# Reading a Nanobody Interface, Change by Change

The target is a viroplasmin family protein from *Staphylococcus simulans*.

Target sequence: MAYYVVKKGRKTGIFDNYDKVEPLVKGYKGAIHKKFDNEEEAIAFLNKPETEEMLDANGVERLVADLKDDEAIIVTDGSYDSDKGIYSYGYILISNKEGEVEFSGTGNESKYSGSWNIAGEVVAVLDGLKTCKEKGYKKVKIIHDLIHLSRWVNGEYKTTSDIAKEYVKEIENYKNDLKILFYKVKGHSGVKYNERADELAGKAIKGE

Starting nanobody, with residues numbered sequentially along the chain: EVQLVESGGGLVQAGGSLRLSCVASGIDIEDSYLAWYRQPPGNERDWVATIYEEKTKYADSVKGRFTVSRDNAKNTLYLQMNSLEPEDTATYYCWDYSWGIWGQGTLVTVSS

Folding the sequences together gives this model.
């Protein structure tokens, strides 16, 4: 028996065939729907809090325009070179107080061996949160292009790798001091801040 | 239940080509962060290639020779391996970062 879940759409719920789902999601910006063979999994998916919003360039500019004085946006990206065993990160902190401030760095911690490809993405978020906490912000909006960053935190994805486990642990620690919101942009979407963050990470891994 | 099943391995001469497949079930491959790894005999498992959305990355040792791709309709990840060298001999695995699962592996042997 198939269970079709609409989590975001013109109407939400669990449906027994796709003919009922199509009109609820077709042409609906940001629609979220998924098929399950198990009712328990379908219910869990429907009821899990949405901690993610998919953004285009206009959505990102709206977030920037709507910033409150105690809020910051960090736009993150990472890069890596698995042969050298290094990663890099880049992010832009955006706030009313600071304007736009660029950060980057590299790392080679052995605990990320086998995960260099995501280490930069993870470290960009964690370093960005550290920076925002030190500067006294209370709410941080993270704009990223790797959906795992939010889905690991909200429990939608299992944390079986050491890097995912450590990332979630660190995020939960920051939640004691910060309200954290995740916003996903699609790669190659033309969002200028994400392109700048990518360039920062790319320059850092080249030693620039 | 989430499963990854590799196939397409075999014996090939140096300079030859081979295409590996990894069929996924229980997950939607379109949304997945997927990778190929390989384990040479008597060695640790090494990263080969990664695919997420339109973004692909490759280990330096395989750049220009290997291509990762996927067919969302077949829920299948591919690794096209060209200009094979004896040092490419390994058991090849697909990996899903979301669920933290490995396939069973498929053996590729490149003879000189």
């Amino acid at each position: 028996m198939a269970y079709y879940v609409v989590k975001k759409g013109r109407k939400t719920g669990i449906f027994d065939n796709y003919d009922k789902v199509e009109p609820l999601v077709k042409g609906y910006k940001g629609a979220i729907h998924k098929k399950f063979d198990n009712e328990e999994e379908a219910i869990a998916f429907l009821n899990k809090p949405e901690t993610e919003e998919m953004l285009d360039a206009n959505g990102v500019e709206r977030l920037v325009a709507d910033l409150k004085d105690d809020e910051a946006i960090i736009v993150t990206d990472g890069s890596y070179d698995s042969d050298k065993g290094i990663y890099s990160y880049g992010y832009i902190l955006i706030s009313n107080k600071e304007g736009e401030v660029e950060f980057s760095g590299t790392g080679n911690e052995s605990k990320y061996s086998g995960s260099w490809n995501i280490a930069g993405e993870v470290v960009a978020v964690l370093d960005g949160l550290k920076t925002c906490k030190e500067k006294g912000y209370k709410k941080v909006k993270i704009i990223h292009d790797l959906i795992h960053l939010s889905r690991w935190v909200n429990g939608e994805y299992k944390t079986t790798s050491d890097i995912a486990k450590e990332y979630v642990k660190e995020i939960e620690n920051y939640k004691n001091d910060l309200k954290i919101l995740f916003y996903k942009v699609k790669g190659h979407s033309g969002v200028k801040y994400n392109e700048r963050a990518d360039e920062l990470a790319g320059k850092a891994i080249k030693g620039e | 239940e989430v499963q990854l099943v590799e196939s397409g391995g075999g014996l090939v001469q140096a300079g030859g080509s081979l295409r590996l497949s990894c069929v996924a079930s229980g997950i939607d491959i379109e949304d997945s962060y997927l990778a190929w790894y390989r384990q040479p005999p008597g060695n640790e498992r090494d990263w080969v290639a990664t695919i997420y959305e339109e973004k692909t990355k490759y280990a330096d040792s395989v750049k220009g020779r290997f291509t990762v791709s996927r067919d969302n309709a077949k829920n299948t990840l591919y690794l096209q391996m060209n200009s094979l060298e004896p040092e490419d001999t390994a058991t090849y695995y697909c990996w899903d970062y979301s669920w933290g699962i490995w396939g069973q592996g498929t053996l590729v042997t490149v003879s000189s």

The structures and binding effects below are plausible, but all of them are computed, not measured.

## CDR2 alongside CDR1 and CDR3

Q: Could Y52H + K57L + Y97L, two changes in CDR2 and one in CDR3, cost the binder some of its grip on the target?

A: Yes, the predicted grip loosens a great deal, and the starting design remains the current lead. There, Y52 packs against target residues L146, I147 and K184 and hydrogen-bonds to the backbone of I147. K57 lies on Y80, and Y97 packs on and hydrogen-bonds to N117. The model finds no reliable placement for the mutant. One likely factor is that leucine's side chain cannot replace Y97's hydrogen bond.

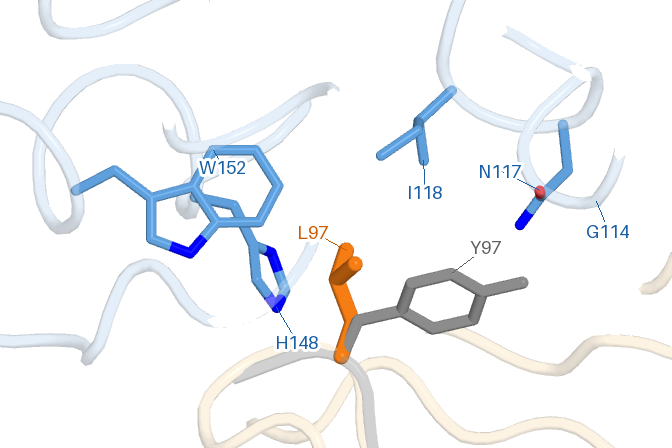
Y97L laid onto the earlier design's pose, with the old side chain gray, the new one orange and target residues including N117, I118 and W152 blue. In every panel, a dashed line is a polar contact in that particular model; the discussion ignores those that don't recur across predictions.

Q: Any binding benefit from Y52V + Y97K + S98R, which touch CDR2 and the neighboring pair in CDR3?

A: None. It is a large predicted liability, so the current lead stays. In that lead, Y52 and Y97 make the contacts just described, while S98 hydrogen-bonds to the target's H148 and packs on Y157. The mutant's new contacts can't be read with confidence. Valine has no side-chain group for hydrogen bonding, so Y52's bond to the I147 backbone is probably lost.

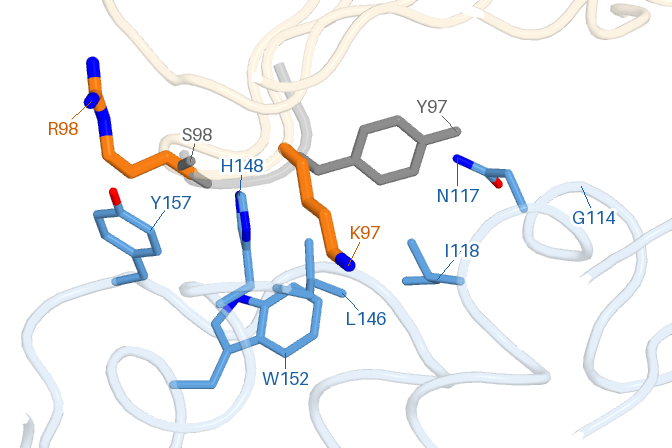
Y97K and S98R laid onto the earlier design's pose, near target residues N117, H148, W152 and Y157.

Q: Following Y33N + K55Y + S98F, with one change in each CDR, how does the binder compare with the current lead in its binding to the target?

A: It is predicted to bind far worse, and the lead is unchanged. Y33 in CDR1 packs on the target's I118, L146 and H148 and hydrogen-bonds to N117, through both its side chain and its backbone. K55 in CDR2 makes only slight contact with D77, D145 and D198. No dependable pose emerges for the mutant. Asparagine is polar but has no aromatic ring, which may leave the I118 and L146 surface poorly covered.

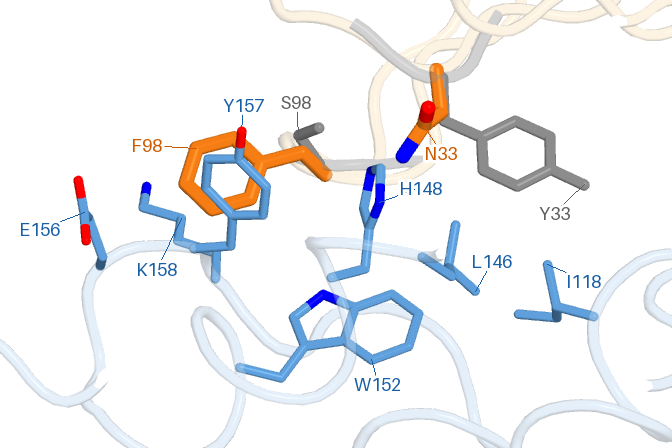
Y33N and S98F laid onto the earlier design's pose, near target residues I118, L146, H148 and Y157.

Q: Is Y52T + E54V, a pair within CDR2, harmful or helpful to the complex with the target?

A: Harmful, by a wide predicted margin, and the current lead holds. Y52 brings its packing and its bond to the I147 backbone, and E54 forms a salt bridge with the target's K186. The mutant cannot be placed convincingly. Valine carries no charge, so the salt bridge to K186 cannot survive, though the loss of Y52's ring may matter as much.

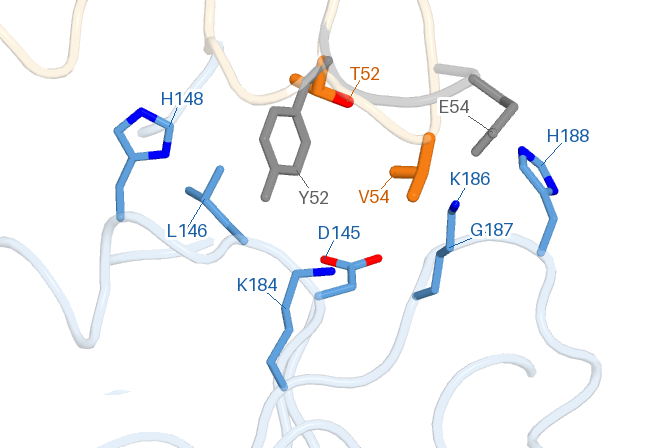
Y52T and E54V laid onto the earlier design's pose, near target residues L146, K184, K186 and G187.

Q: Should I expect K57Y + S98Y, one change in CDR2 and one in CDR3, to leave binding to the target intact, or change it?

A: Change it, much for the worse, according to the prediction. The current lead still has K57 packed on the target's Y80 and S98 bonded to H148 and packed on Y157. The model settles on no trustworthy arrangement for the mutant, so the contacts do not say which change is to blame. Tyrosine is far bulkier than serine, and crowding at position 98 is one possibility.

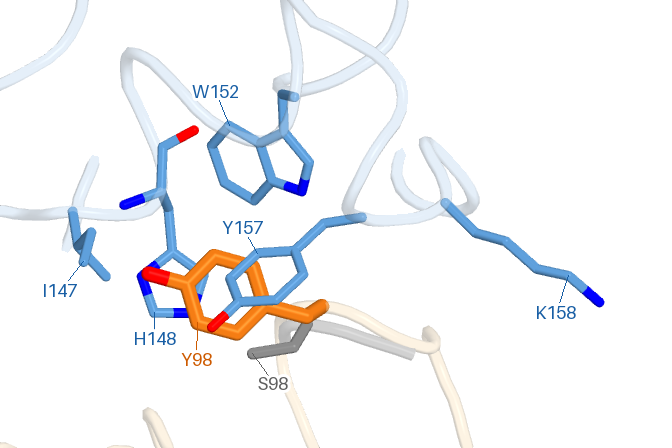
S98Y laid onto the earlier design's pose, near target residues H148, W152, Y157 and K158.

## The tip of CDR3 and the CDR2 strand

Q: Tell me whether the S98G + W99F mutant, changed at two adjacent CDR3 positions, gains or loses affinity for the target.

A: It gains predicted affinity and becomes the current lead. S98's contacts with H148 and Y157 fade to slight ones at G98. W99 had touched K158 and T160 only lightly, whereas F99 packs on Y157 and its backbone hydrogen-bonds to T160. Elsewhere, D31 gains a salt bridge with the target's R151 and Y97 packs on I118, while Y33 stops packing on H148. The new aromatic contact at F99 may outweigh what S98 gave up, but the two changes were not separated.

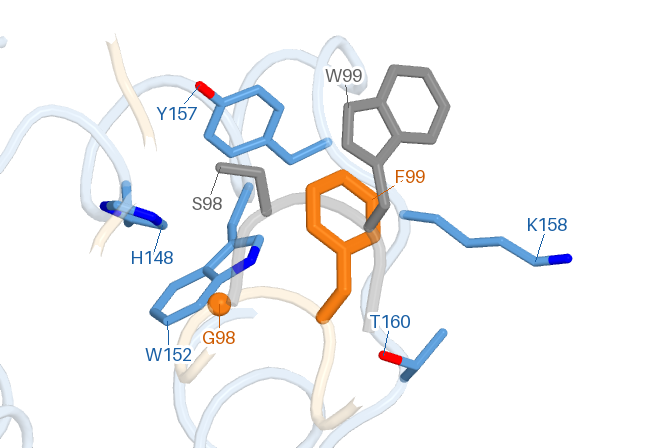
S98G and W99F, near target residues H148, W152, Y157 and T160.

Q: Could T56I + K57Y + G98S, two changes in CDR2 and one that returns serine to CDR3, cost the binder some of its grip on the target?

A: No, the predicted grip tightens greatly, and this mutant is the new current lead. K57 had packed on the target's Y80 and hydrogen-bonded to its backbone; Y57 packs on both Y80 and N117. S98 regains its bond to H148 and its packing on Y157. Position 56 has no steady target contact before or after. The pose also shifts: Y33 and Y37 now pack on W116, while D31 loses its salt bridge with R151. Broader aromatic contact probably helps, though no single change can claim the gain.

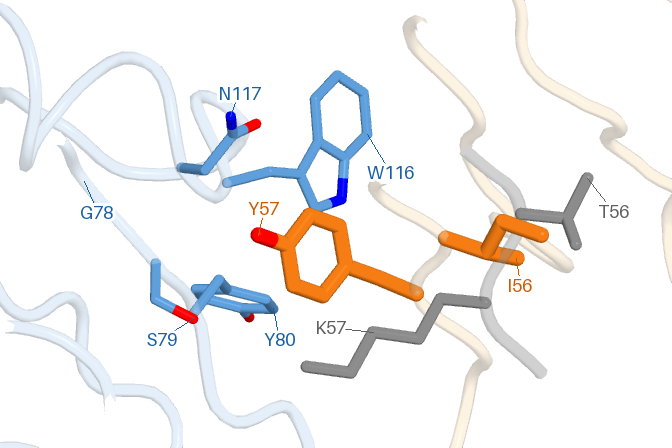
T56I and K57Y, near target residues S79, Y80, W116 and N117.

Q: Any binding benefit from T50Y + Y58Q, both in CDR2?

A: None. It is predicted to be a serious liability, and the current lead is kept. In the lead, T50 packs on the target's W116, and Y58 hydrogen-bonds to S82 through its backbone rather than its side chain. The mutant has no dependable pose. Tyrosine is much larger than threonine, so it may crowd the space beside W116.

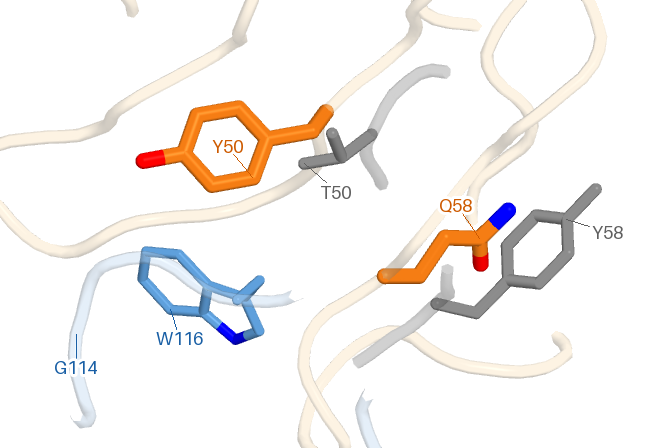
T50Y and Y58Q, near target residues G114 and W116.

## CDR1 and its neighbors

Q: Following Y33W + S98G, one change in CDR1 and one in CDR3, how does the binder compare with the current lead in its binding to the target?

A: It is predicted to bind far worse, so the lead stands. Y33 packs on the target's W116, I118, L146 and H148 and hydrogen-bonds to N117. W33 keeps the packing on I118, L146 and H148 but loses W116 and the N117 bond. G98 gives up S98's contacts for a backbone-to-backbone hydrogen bond with K158. Y37 and W47 also let go of W116. The new contacts, T50 to N117 and Y52 to H148, apparently do not make up for these losses.

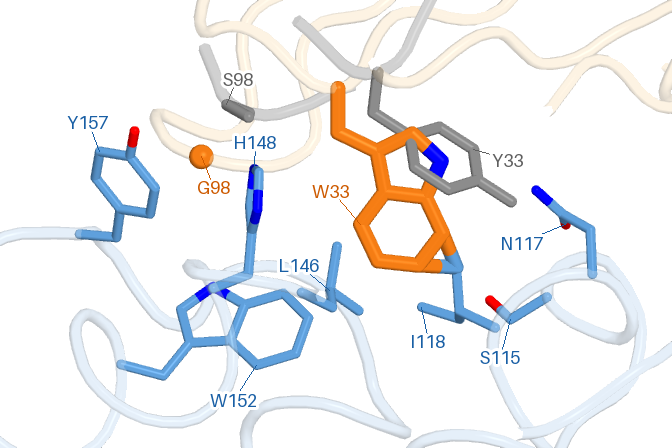
Y33W and S98G, near target residues N117, I118, H148 and Y157.

Q: Is Y33F + Y52K, one change in CDR1 and one in CDR2, harmful or helpful to the complex with the target?

A: Harmful, with a large predicted loss; the current lead carries on. Y33 has the contacts listed above, and Y52 packs on the target's L146 and hydrogen-bonds to the I147 backbone. The mutant's pose is too uncertain to interpret. Phenylalanine keeps the ring but lacks tyrosine's hydroxyl, so its side chain cannot supply the bond to N117. Y52K may contribute just as much.

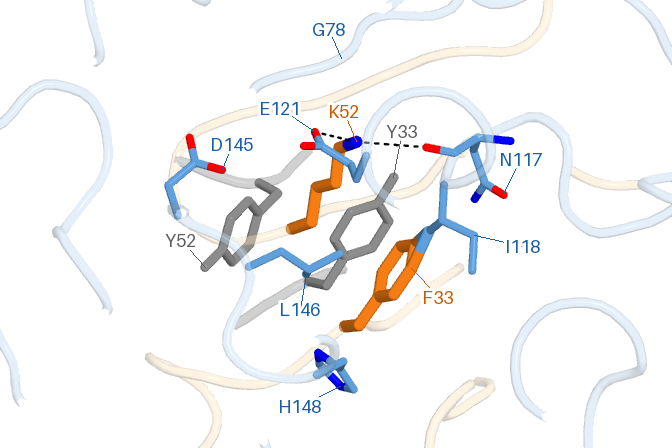
Y33F and Y52K, near target residues N117, I118, L146 and H148.

Q: Should I expect Y33D + E53L, again pairing CDR1 with CDR2, to leave binding to the target intact, or change it?

A: Change it, and much for the worse, the model predicts. The lead is unchanged. Its E53 forms a salt bridge with the target's K184 and hydrogen-bonds to the backbone of G187, while Y33 packs on largely hydrophobic neighbors. No credible pose is available for the mutant. The chemistry looks swapped: a charge now faces I118 and L146, and a greasy side chain faces a lysine.

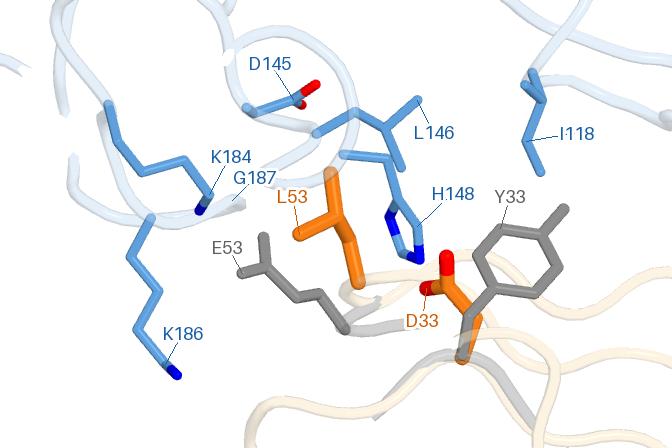
Y33D and E53L laid onto the earlier design's pose, near target residues I118, L146, K184 and G187.

## The edges of the three loops

Q: Tell me whether the D31E + Y57H mutant, changed in CDR1 and CDR2, gains or loses affinity for the target.

A: It loses a great deal of predicted affinity, and the current lead remains. D31 has a salt bridge with the target's K186; E31 forms one with R151 instead. Y57 packs on Y80 and N117, while H57 packs on and hydrogen-bonds to Y80 alone. The pose shifts, and Y33, Y37 and W47 all lose their packing on W116. That shared loss may outweigh the new polar contacts.

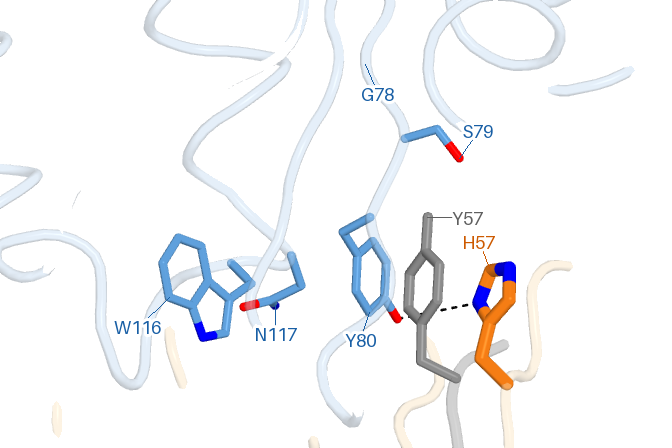
Y57H, near target residues S79, Y80, W116 and N117.

Q: Could Y57K + F99W, one change in CDR2 and one in CDR3, cost the binder some of its grip on the target?

A: Yes, the grip is predicted to loosen sharply, leaving the lead in place. K57 still packs on the target's Y80 but no longer on N117. F99 had packed on Y157, whereas W99 moves to the target's H33 and K34. The pose shifts, and Y33, Y37 and W47 again come away from W116. Y97 gains a hydrogen bond to N117, which seems too little to compensate.

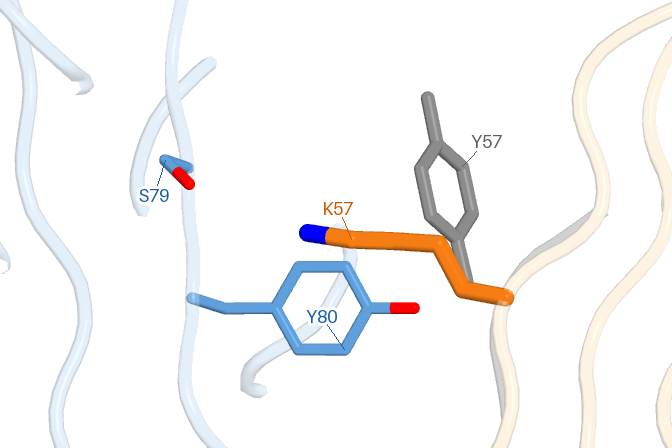
Y57K with the old binder laid onto the new pose, near target residues S79 and Y80.

Q: Any binding benefit from D31I + Y33F + S98R, two changes in CDR1 and one in CDR3?

A: None. The prediction makes it a heavy liability, and the current lead stays. The lead's D31 pairs with the target's K186, Y33 bonds to N117, and S98 bonds to H148. The mutant has no reliable pose to compare. Isoleucine is uncharged, so the salt bridge with K186 must go, but the three effects cannot be told apart.

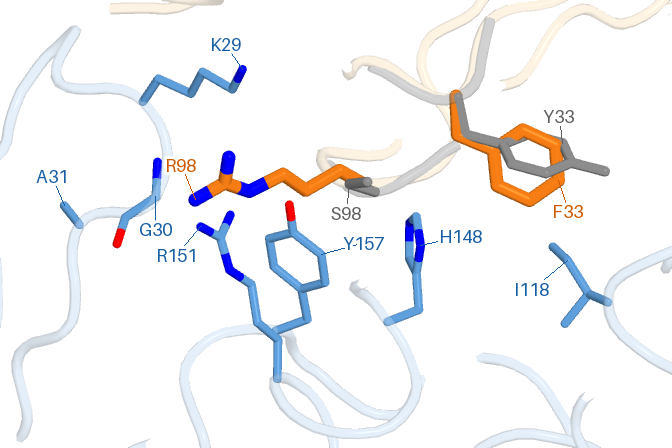
Y33F and S98R laid onto the earlier design's pose, near target residues I118, H148, R151 and Y157.

Q: Following D31E + Y57F + Y97D, with one change in each CDR, how does the binder compare with the current lead in its binding to the target?

A: It is predicted to bind far worse, and the lead is retained. Y97 packs on the target's I118, H148 and W152, Y57 on Y80 and N117, and D31 pairs with K186. The mutant's contacts cannot be modelled with confidence. D31E keeps its charge and Y57F its ring, so the sharpest chemical break is probably Y97D, which swaps an aromatic ring for a negative charge.

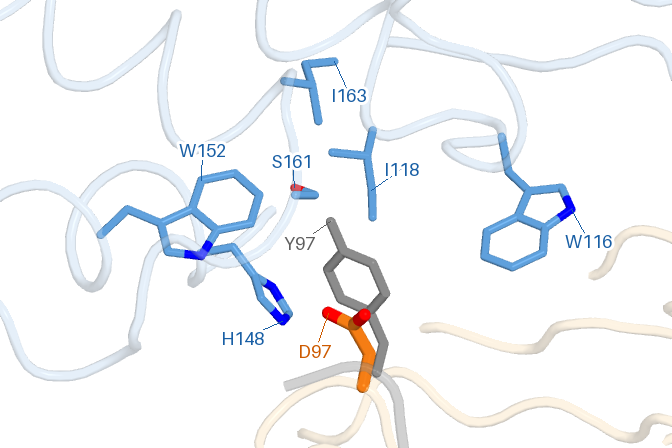
Y97D laid onto the earlier design's pose, near target residues I118, H148, W152 and I163.

## The whole interface

The best design overall carries T56I + K57Y + W99F relative to the start, and its predicted binding is far better.

Final sequence: EVQLVESGGGLVQAGGSLRLSCVASGIDIEDSYLAWYRQPPGNERDWVATIYEEKIYYADSVKGRFTVSRDNAKNTLYLQMNSLEPEDTATYYCWDYSFGIWGQGTLVTVSS

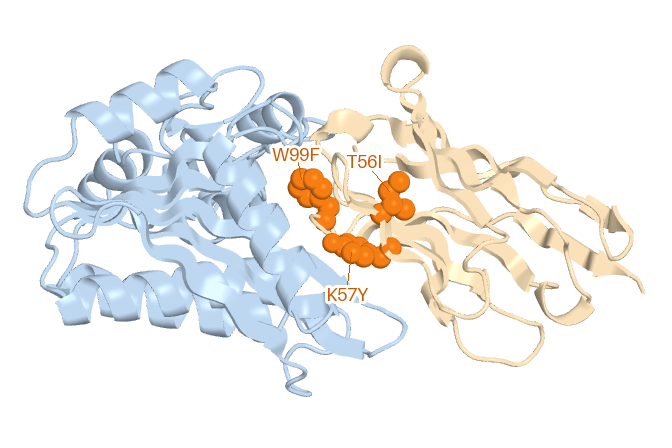
The whole final complex, with the target pale blue, the binder pale orange and the side chains that differ from the start shown as orange spheres.

## What this target wants from a binder

Every mutant here combined changes, so these lessons are what the predictions favor, not proof about single residues.

The center of the interface favors tyrosine. Y33 covers the target's W116, I118, L146 and H148 while bonding to N117, and every mutant that replaced it, with N, W, F or D, fared far worse. Y52, on L146 and the I147 backbone, has a similar history with H, V, T and K, as does Y97, on I118, H148 and W152, with L, K and D. Avoid trading these rings for charges or small side chains.

Position 98 favors a small residue. Serine reaches H148 and Y157, glycine appeared in one better and one worse mutant, and R, F and Y appeared only in worse ones. Next to it, F99 suits Y157.

At position 57, tyrosine spans Y80 and N117 in the best design, yet it also appeared in a failed mutant beside S98Y, so its value may depend on its partners. Position 56 shows no steady contact, and the role of I56 is unresolved.

Around the rim, charge should be complementary. Acidic D31 and E53 face the target's K186 and K184, and basic K55 and K63 face its acidic D77, E121 and D83. Matching charge may not be enough, since both mutants with D31E did far worse. Finally, protect the packing on W116 by Y33, Y37, W47, T50 and W95: several of these contacts vanished in each losing mutant whose shifted pose could be read.